Nanobody substitutions against a DUF1330 domain-containing protein

The target was a DUF1330 domain-containing protein from Roseobacteraceae: MSVYVIACLTPDPEQMDAYQTYMATALPLLEKVGGKLSQHFPVGDVVVGEKPTEAIMVVEYPDIAAVHALFDSDEYQQLIPVRDRAFSTYSVSIVS

The starting nanobody, numbered sequentially along its chain, was: QVQLQESGGGLVQAGGSLRLSCTASGRTPRILEIGWFRQAPGKEREFVATVLLPVSFTDYADSVKGRFTISRDNAKNTVYLQMNSLKPEDTAVYYCAASLRIASYREELYNYWGQGTQVTVSS

All structures and binding effects were computed, not measured.

Trial 1 changed the binder's R to S at position 30 (CDR1) and L to E at position 109 (CDR3). Against the starting design, the pair sharply lowered predicted affinity. R30 had hydrogen-bonded to target Q20 and T21 and touched A24, while L109 had rested on target P42. The variant could not be placed reliably, leaving the cause unclear.

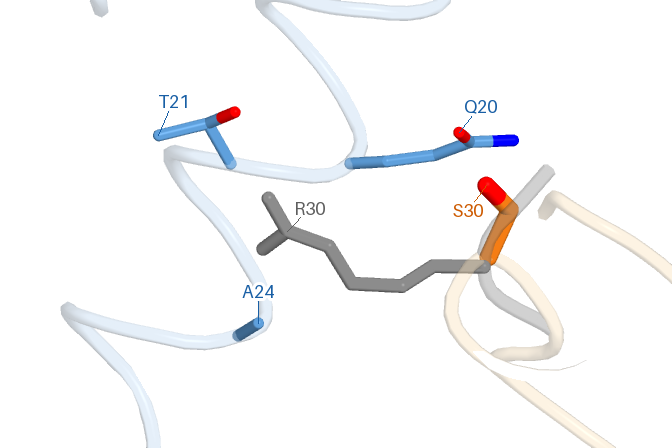
R to S at position 30, overlaid on the earlier pose near Q20, T21 and A24, with the old side chain gray, the new one orange and target residues blue. The close-ups each come from a single predicted structure, whose polar contacts are dashed; only those that persist from model to model count as bonds in the text.

Trial 2 substituted P to N at position 29 (CDR1) and A to L at position 103 (CDR3). The predicted verdict was strongly destabilizing for binding. The original residues had only grazed target Q20 and P42, respectively, and no dependable pose emerged, so the contacts did not explain the loss.

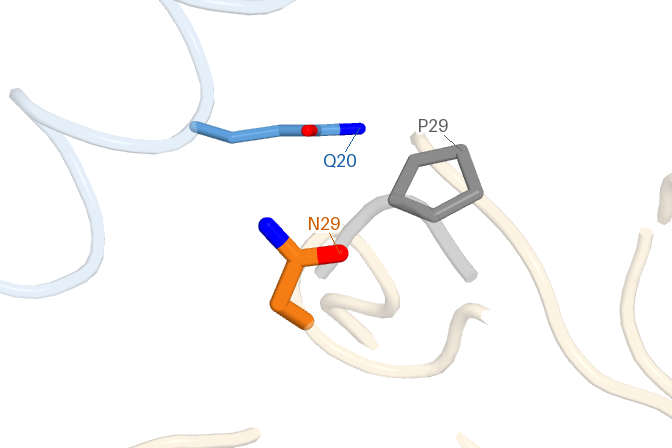
P to N at position 29, overlaid on the earlier pose near target Q20.

Trial 3 made two CDR3 substitutions, I to F at position 102 and S to H at position 104. Predicted binding improved. F102 kept the backbone hydrogen bond to target Y19 and the packing against M23, H40 and M57, and also reached L27. H104 gave up contact with target P42 but hydrogen-bonded to the backbone of H40. The larger rings plausibly filled this largely hydrophobic surface better, and the variant became the incumbent.

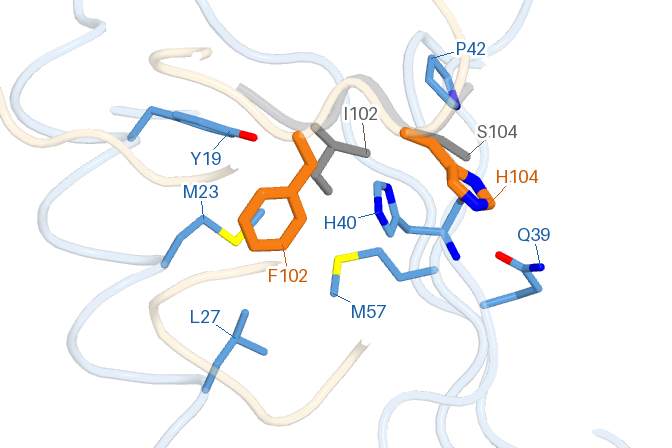
I to F at position 102 and S to H at position 104, with target Y19, M23, L27, H40 and M57.

Trial 4 changed L to F at position 52 and F to H at position 57, both in CDR2. The pair likely disfavored complex formation, by a wide margin. L52 had touched target H40, and F57 had lain along the target strand from L37 to H40. Crowding or a more polar ring may have spoiled that fit, but no reliable pose was available to check.

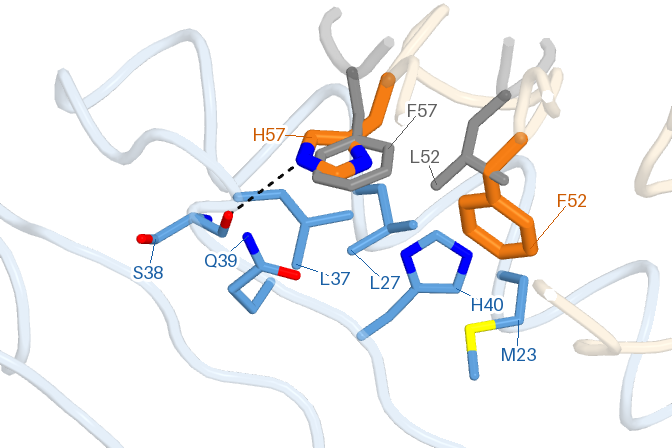
L to F at position 52 and F to H at position 57, near target L37, S38, Q39 and H40.

Trial 5 substituted R to L at position 101 and Y to S at position 105, both in CDR3. Put simply, the binder was predicted to stick more tightly. R101 had packed against target Y19, whereas L101 touched both Y19 and M16, nonpolar surfaces that probably suited leucine better than a charged side chain. Y105 had only brushed target F41, and S105 made no lasting contact. Both substitutions entered the incumbent.

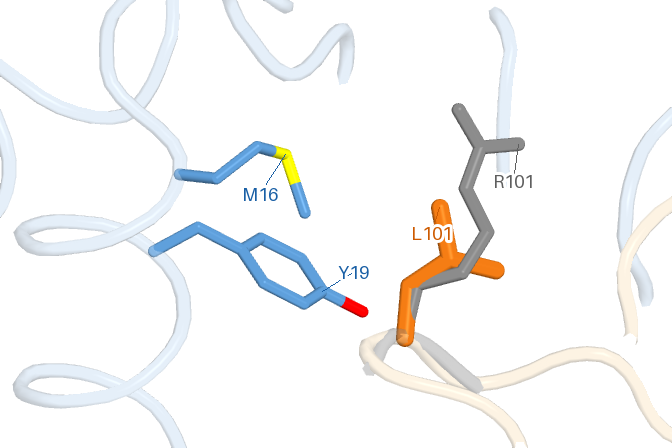
R to L at position 101, with target M16 and Y19.

Trial 6 changed F to G at position 102 and R to K at position 106, also in CDR3. Afterwards, the modelled complex was far less stable. Glycine lost the ring's packing against target M23, L27, H40 and M57, presumably leaving a gap. K106 still touched target P42 but lacked arginine's hydrogen bond to the V43 backbone.

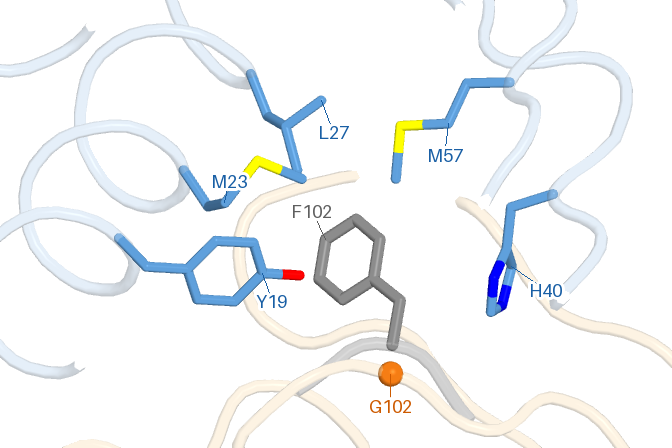
F to G at position 102, with target Y19, M23, L27, H40 and M57.

Trial 7 substituted L to Y at position 32 (CDR1) and R to F at position 106. Relative to the incumbent, predicted affinity fell steeply. L32 had sat against target Y19 and Q20, and phenylalanine's side chain could not replace the hydrogen bond from R106 to target V43. Without a trustworthy pose, neither substitution could be singled out.

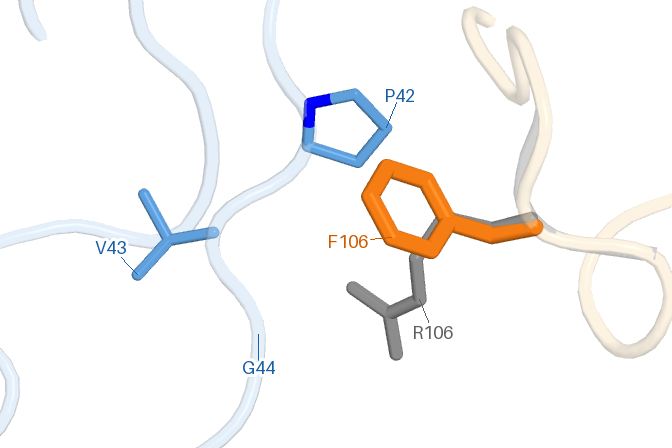
R to F at position 106, overlaid on the earlier pose near target P42, V43 and G44.

Trial 8 changed R to A at position 30 and P to L at position 54 (CDR2). The computed verdict was stabilizing for binding. A30 gave up the hydrogen bonds to target Q20 and the contact with A24, but still touched Q20. Where P54 had packed only against target A24, L54 spanned M23, A24 and L27 along the helix. Binder L101 and F102 also reached target P11 and L9, respectively. Broader hydrophobic packing seemed to outweigh the lost hydrogen bonds, and this variant became the incumbent.

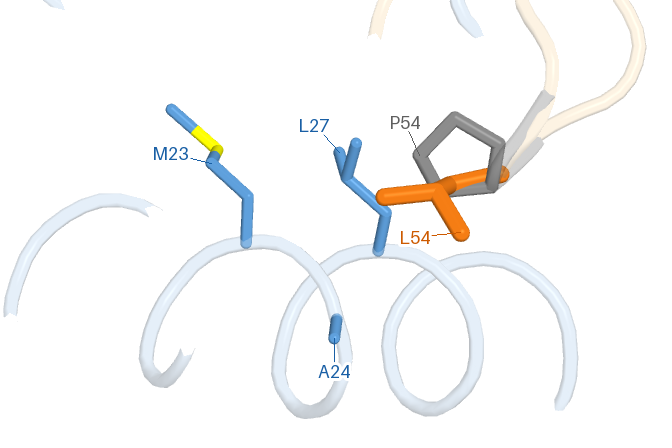
P to L at position 54, with target M23, A24 and L27.

Trial 9 substituted F to I at position 57 and L to F at position 100 (CDR3). Predicted binding suffered badly, and the binder adopted a different pose. I57 left the target's L37 to H40 strand for M16, while residue 100 went from skimming target M16, Y19 and Q20 to skimming L27. The flat ring of F57 may have helped fix the original orientation.

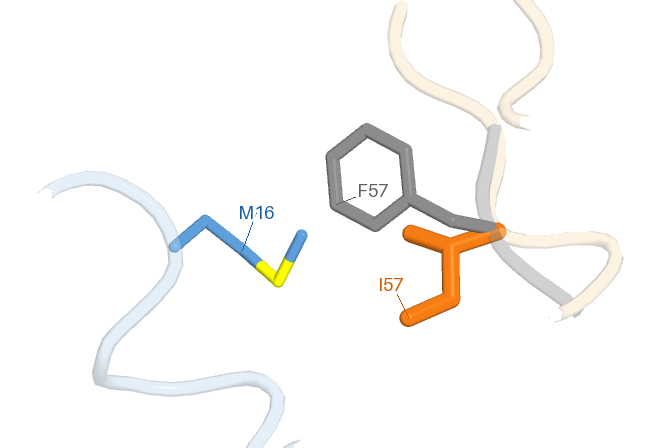
F to I at position 57 near target M16, with the old binder overlaid on the new pose.

Trial 10 changed V to L at position 55 (CDR2) and L to V at position 109. These likely left complex formation about the same. L55 met target L27, E31 and L37, just as valine had, while V109 loosened the contact with target P42. Both positions apparently tolerated a conservative hydrophobic exchange, and the incumbent stayed.

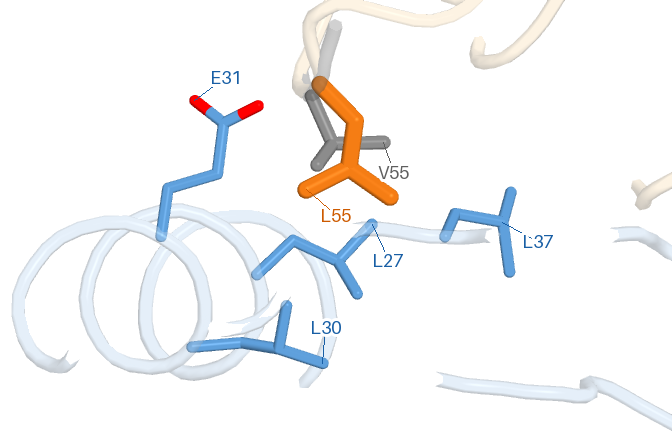
V to L at position 55, with target L27, L30, E31 and L37.

Trial 11 substituted L to W at position 52 and D to Q at position 59, both in CDR2. In short, the binder was expected to stick much less tightly. W52 added target L27 and L37 to its H40 contact, and residue 59 remained marginal. However, binder E33 lost its hydrogen bond and packing with target H40, and binder L54 lost target M23. The bulky indole may have gained its contacts at its neighbours' expense.

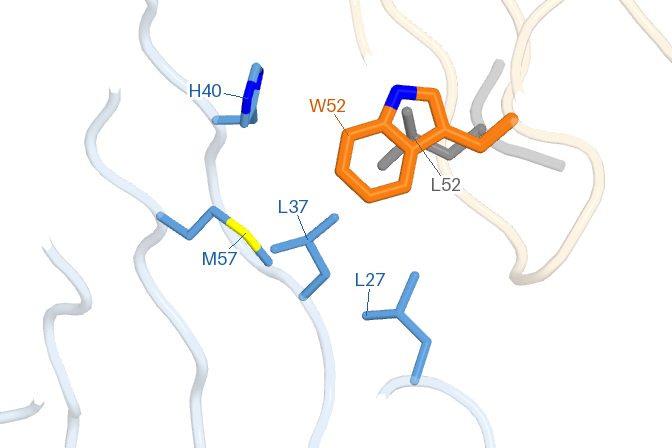
L to W at position 52, with target L27, L37, H40 and M57.

Trial 12 changed F to I at position 102 and H to G at position 104. Following this, the predicted complex was much less stable. I102 gained a backbone hydrogen bond to target Y19 but no longer reached L9. G104 lost histidine's packing against target H40 and P42, and binder E33 also let go of H40.

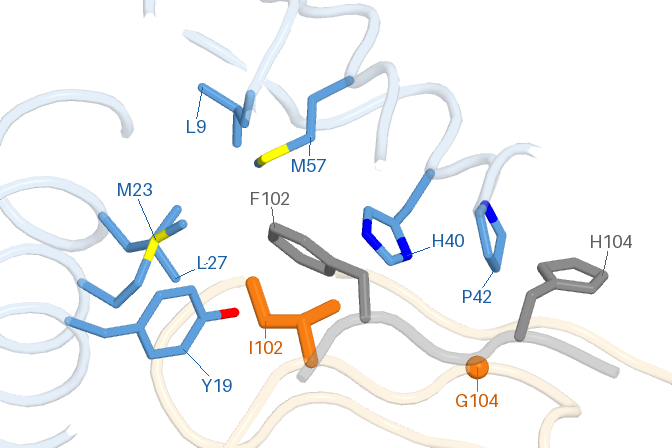
F to I at position 102 and H to G at position 104, with target L9, Y19, M23, H40, P42 and M57.

Trial 13 again used F to I at position 102, now with H to S at position 104. Compared with the incumbent, restoring these starting residues greatly lowered predicted affinity. S104 hydrogen-bonded to target H40, but I102 missed target L9 and M57, and binder E33 and L52 lost H40. This mirrored trial 3 and supported the two rings as a pair, without separating their contributions.

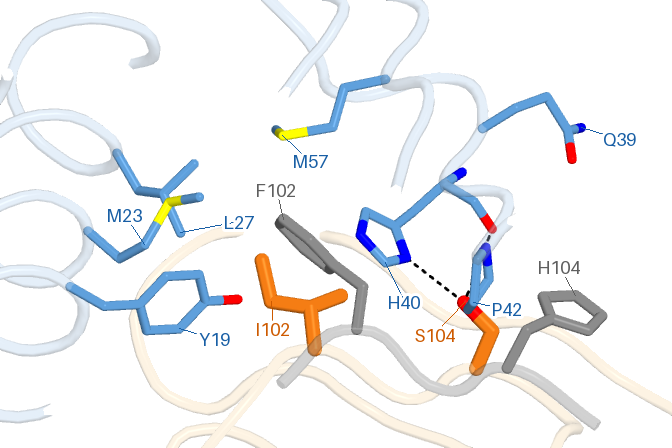
F to I at position 102 and H to S at position 104, with target Y19, M23, H40, P42 and M57.

Trial 14 substituted V to P at position 55 and L to F at position 100. The pair was computed to be strongly destabilizing. P55 kept target L27 and L37 but traded E31 for M23 and M57, and binder S56 lost its backbone hydrogen bond to E31. F100 merely grazed target M16. Proline's restricted backbone may have reshaped CDR2, although F100 had also featured in the loss in trial 9.

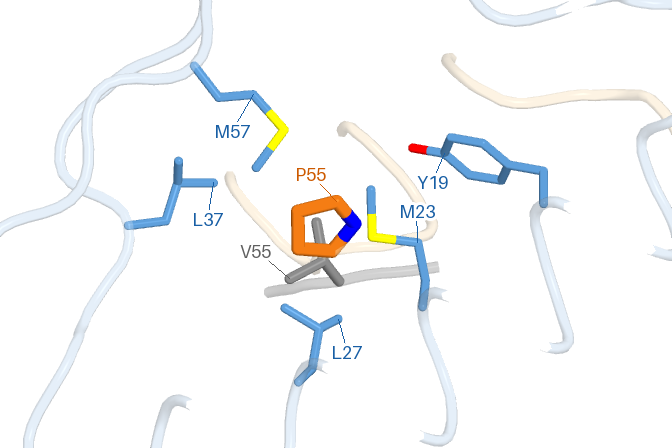
V to P at position 55 near target M23, L27, L37 and M57, with the old binder overlaid on the new pose.

Trial 15 changed D to I at position 59 and L to Q at position 100. Modelled binding suffered severely, and no convincing pose was found. D59 had only brushed target Q39, and L100 was similarly peripheral, so the contacts offered no explanation.

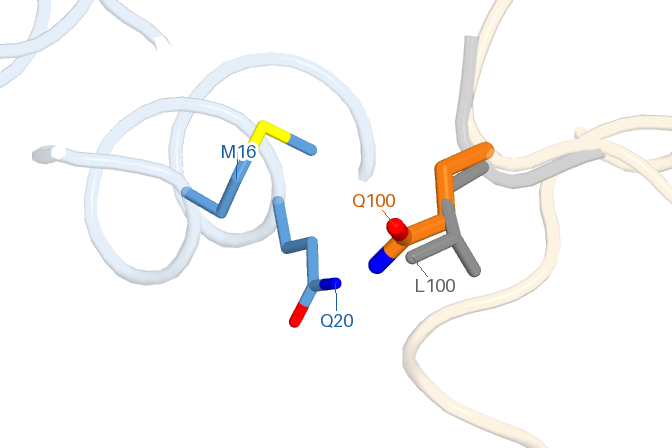
L to Q at position 100, overlaid on the earlier pose near target M16 and Q20.

Trial 16 substituted S to R at position 56 (CDR2) and A to N at position 103. Together they likely disfavored complex formation heavily. S56 had hydrogen-bonded through its backbone to target E31. Arginine might have paired with that acid, but the binder shifted pose and R56 found no steady partner. Residue 103 moved from the fringe of target H40 and P42 to that of Q20.

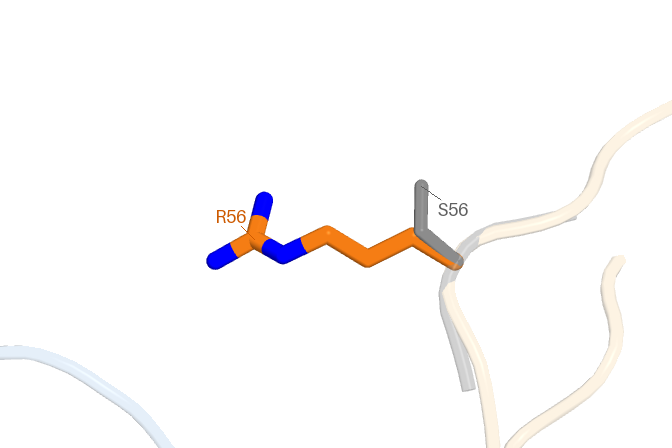
S to R at position 56, with the old binder overlaid on the new pose and no target residue close enough to draw.

Trial 17 changed E to D at position 33 (CDR1) and L to P at position 54. Put plainly, the predicted grip became far weaker. D33, one methylene shorter, lost both the hydrogen bond and the packing with target H40, probably for lack of reach. P54 kept target A24 and L27 but lost M23.

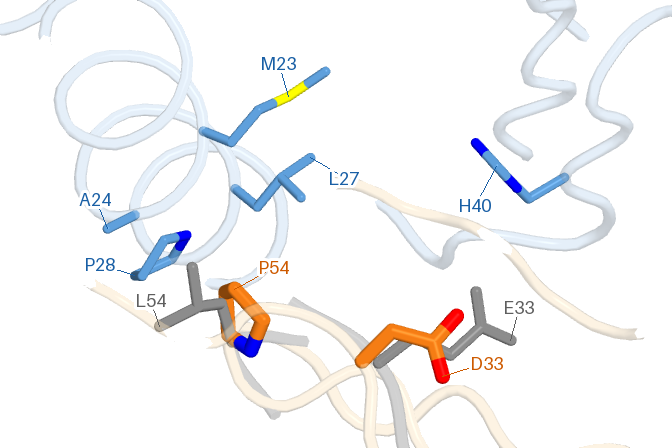
E to D at position 33 and L to P at position 54, with target M23, A24, L27 and H40.

Trial 18 substituted L to F at position 54 and S to P at position 56. With these in place, the modelled complex was far less stable. F54 touched target A24 and L27 but missed M23, suggesting that shape mattered more than bulk. P56 touched target E31 but, lacking a backbone NH, could not donate a hydrogen bond to it.

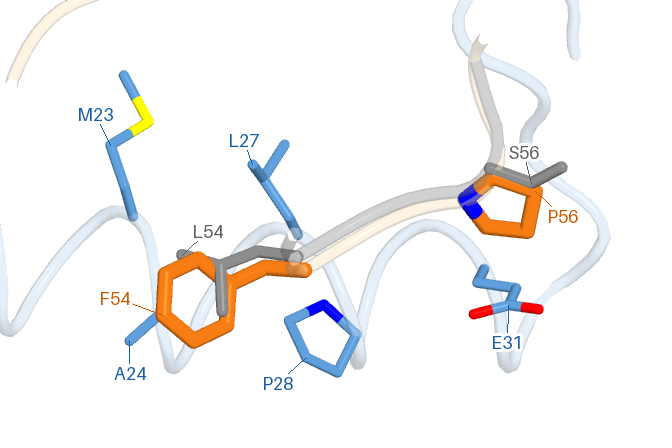
L to F at position 54 and S to P at position 56, with target M23, A24, L27 and E31.

The best design overall came from trial 8 and was predicted to bind far better than the start, with a confidently modelled interface. It carried A30, L54, L101, F102, H104 and S105: QVQLQESGGGLVQAGGSLRLSCTASGRTPAILEIGWFRQAPGKEREFVATVLLLVSFTDYADSVKGRFTISRDNAKNTVYLQMNSLKPEDTAVYYCAASLLFAHSREELYNYWGQGTQVTVSS

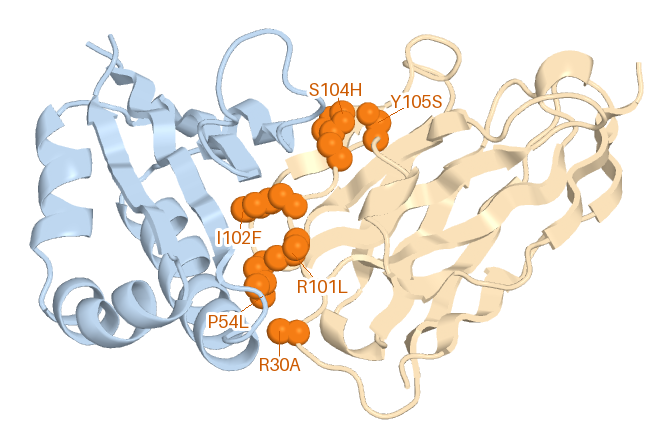
The final complex, with the target pale blue, the binder pale orange and side chains that differ from the start as orange spheres.

Since substitutions came in pairs, preferences at single positions remained inferences. The predictions favored well-fitted hydrophobic side chains on the binder: leucine at 54 against target M23, A24 and L27, valine or leucine at 55 against L27 and L37, leucine at 101 against P11, M16 and Y19, and phenylalanine at 102 against L9, M23, H40 and M57. Around target H40, they favored the binder's L52, the rings of F57 and H104, and the reach of E33. Hydrogen bonds from the backbone of binder S56 to target E31, and from binder R106 to the target V43 backbone, completed the interface.

The predictions argued against shrinking binder residues 33, 102 or 104, removing the phenyl ring at 57, placing aromatics at 52 or 54, and putting proline at 54 to 56. Even lightly contacting positions such as 59, 100 and 103 called for caution, since every variant that altered them was predicted to bind much worse.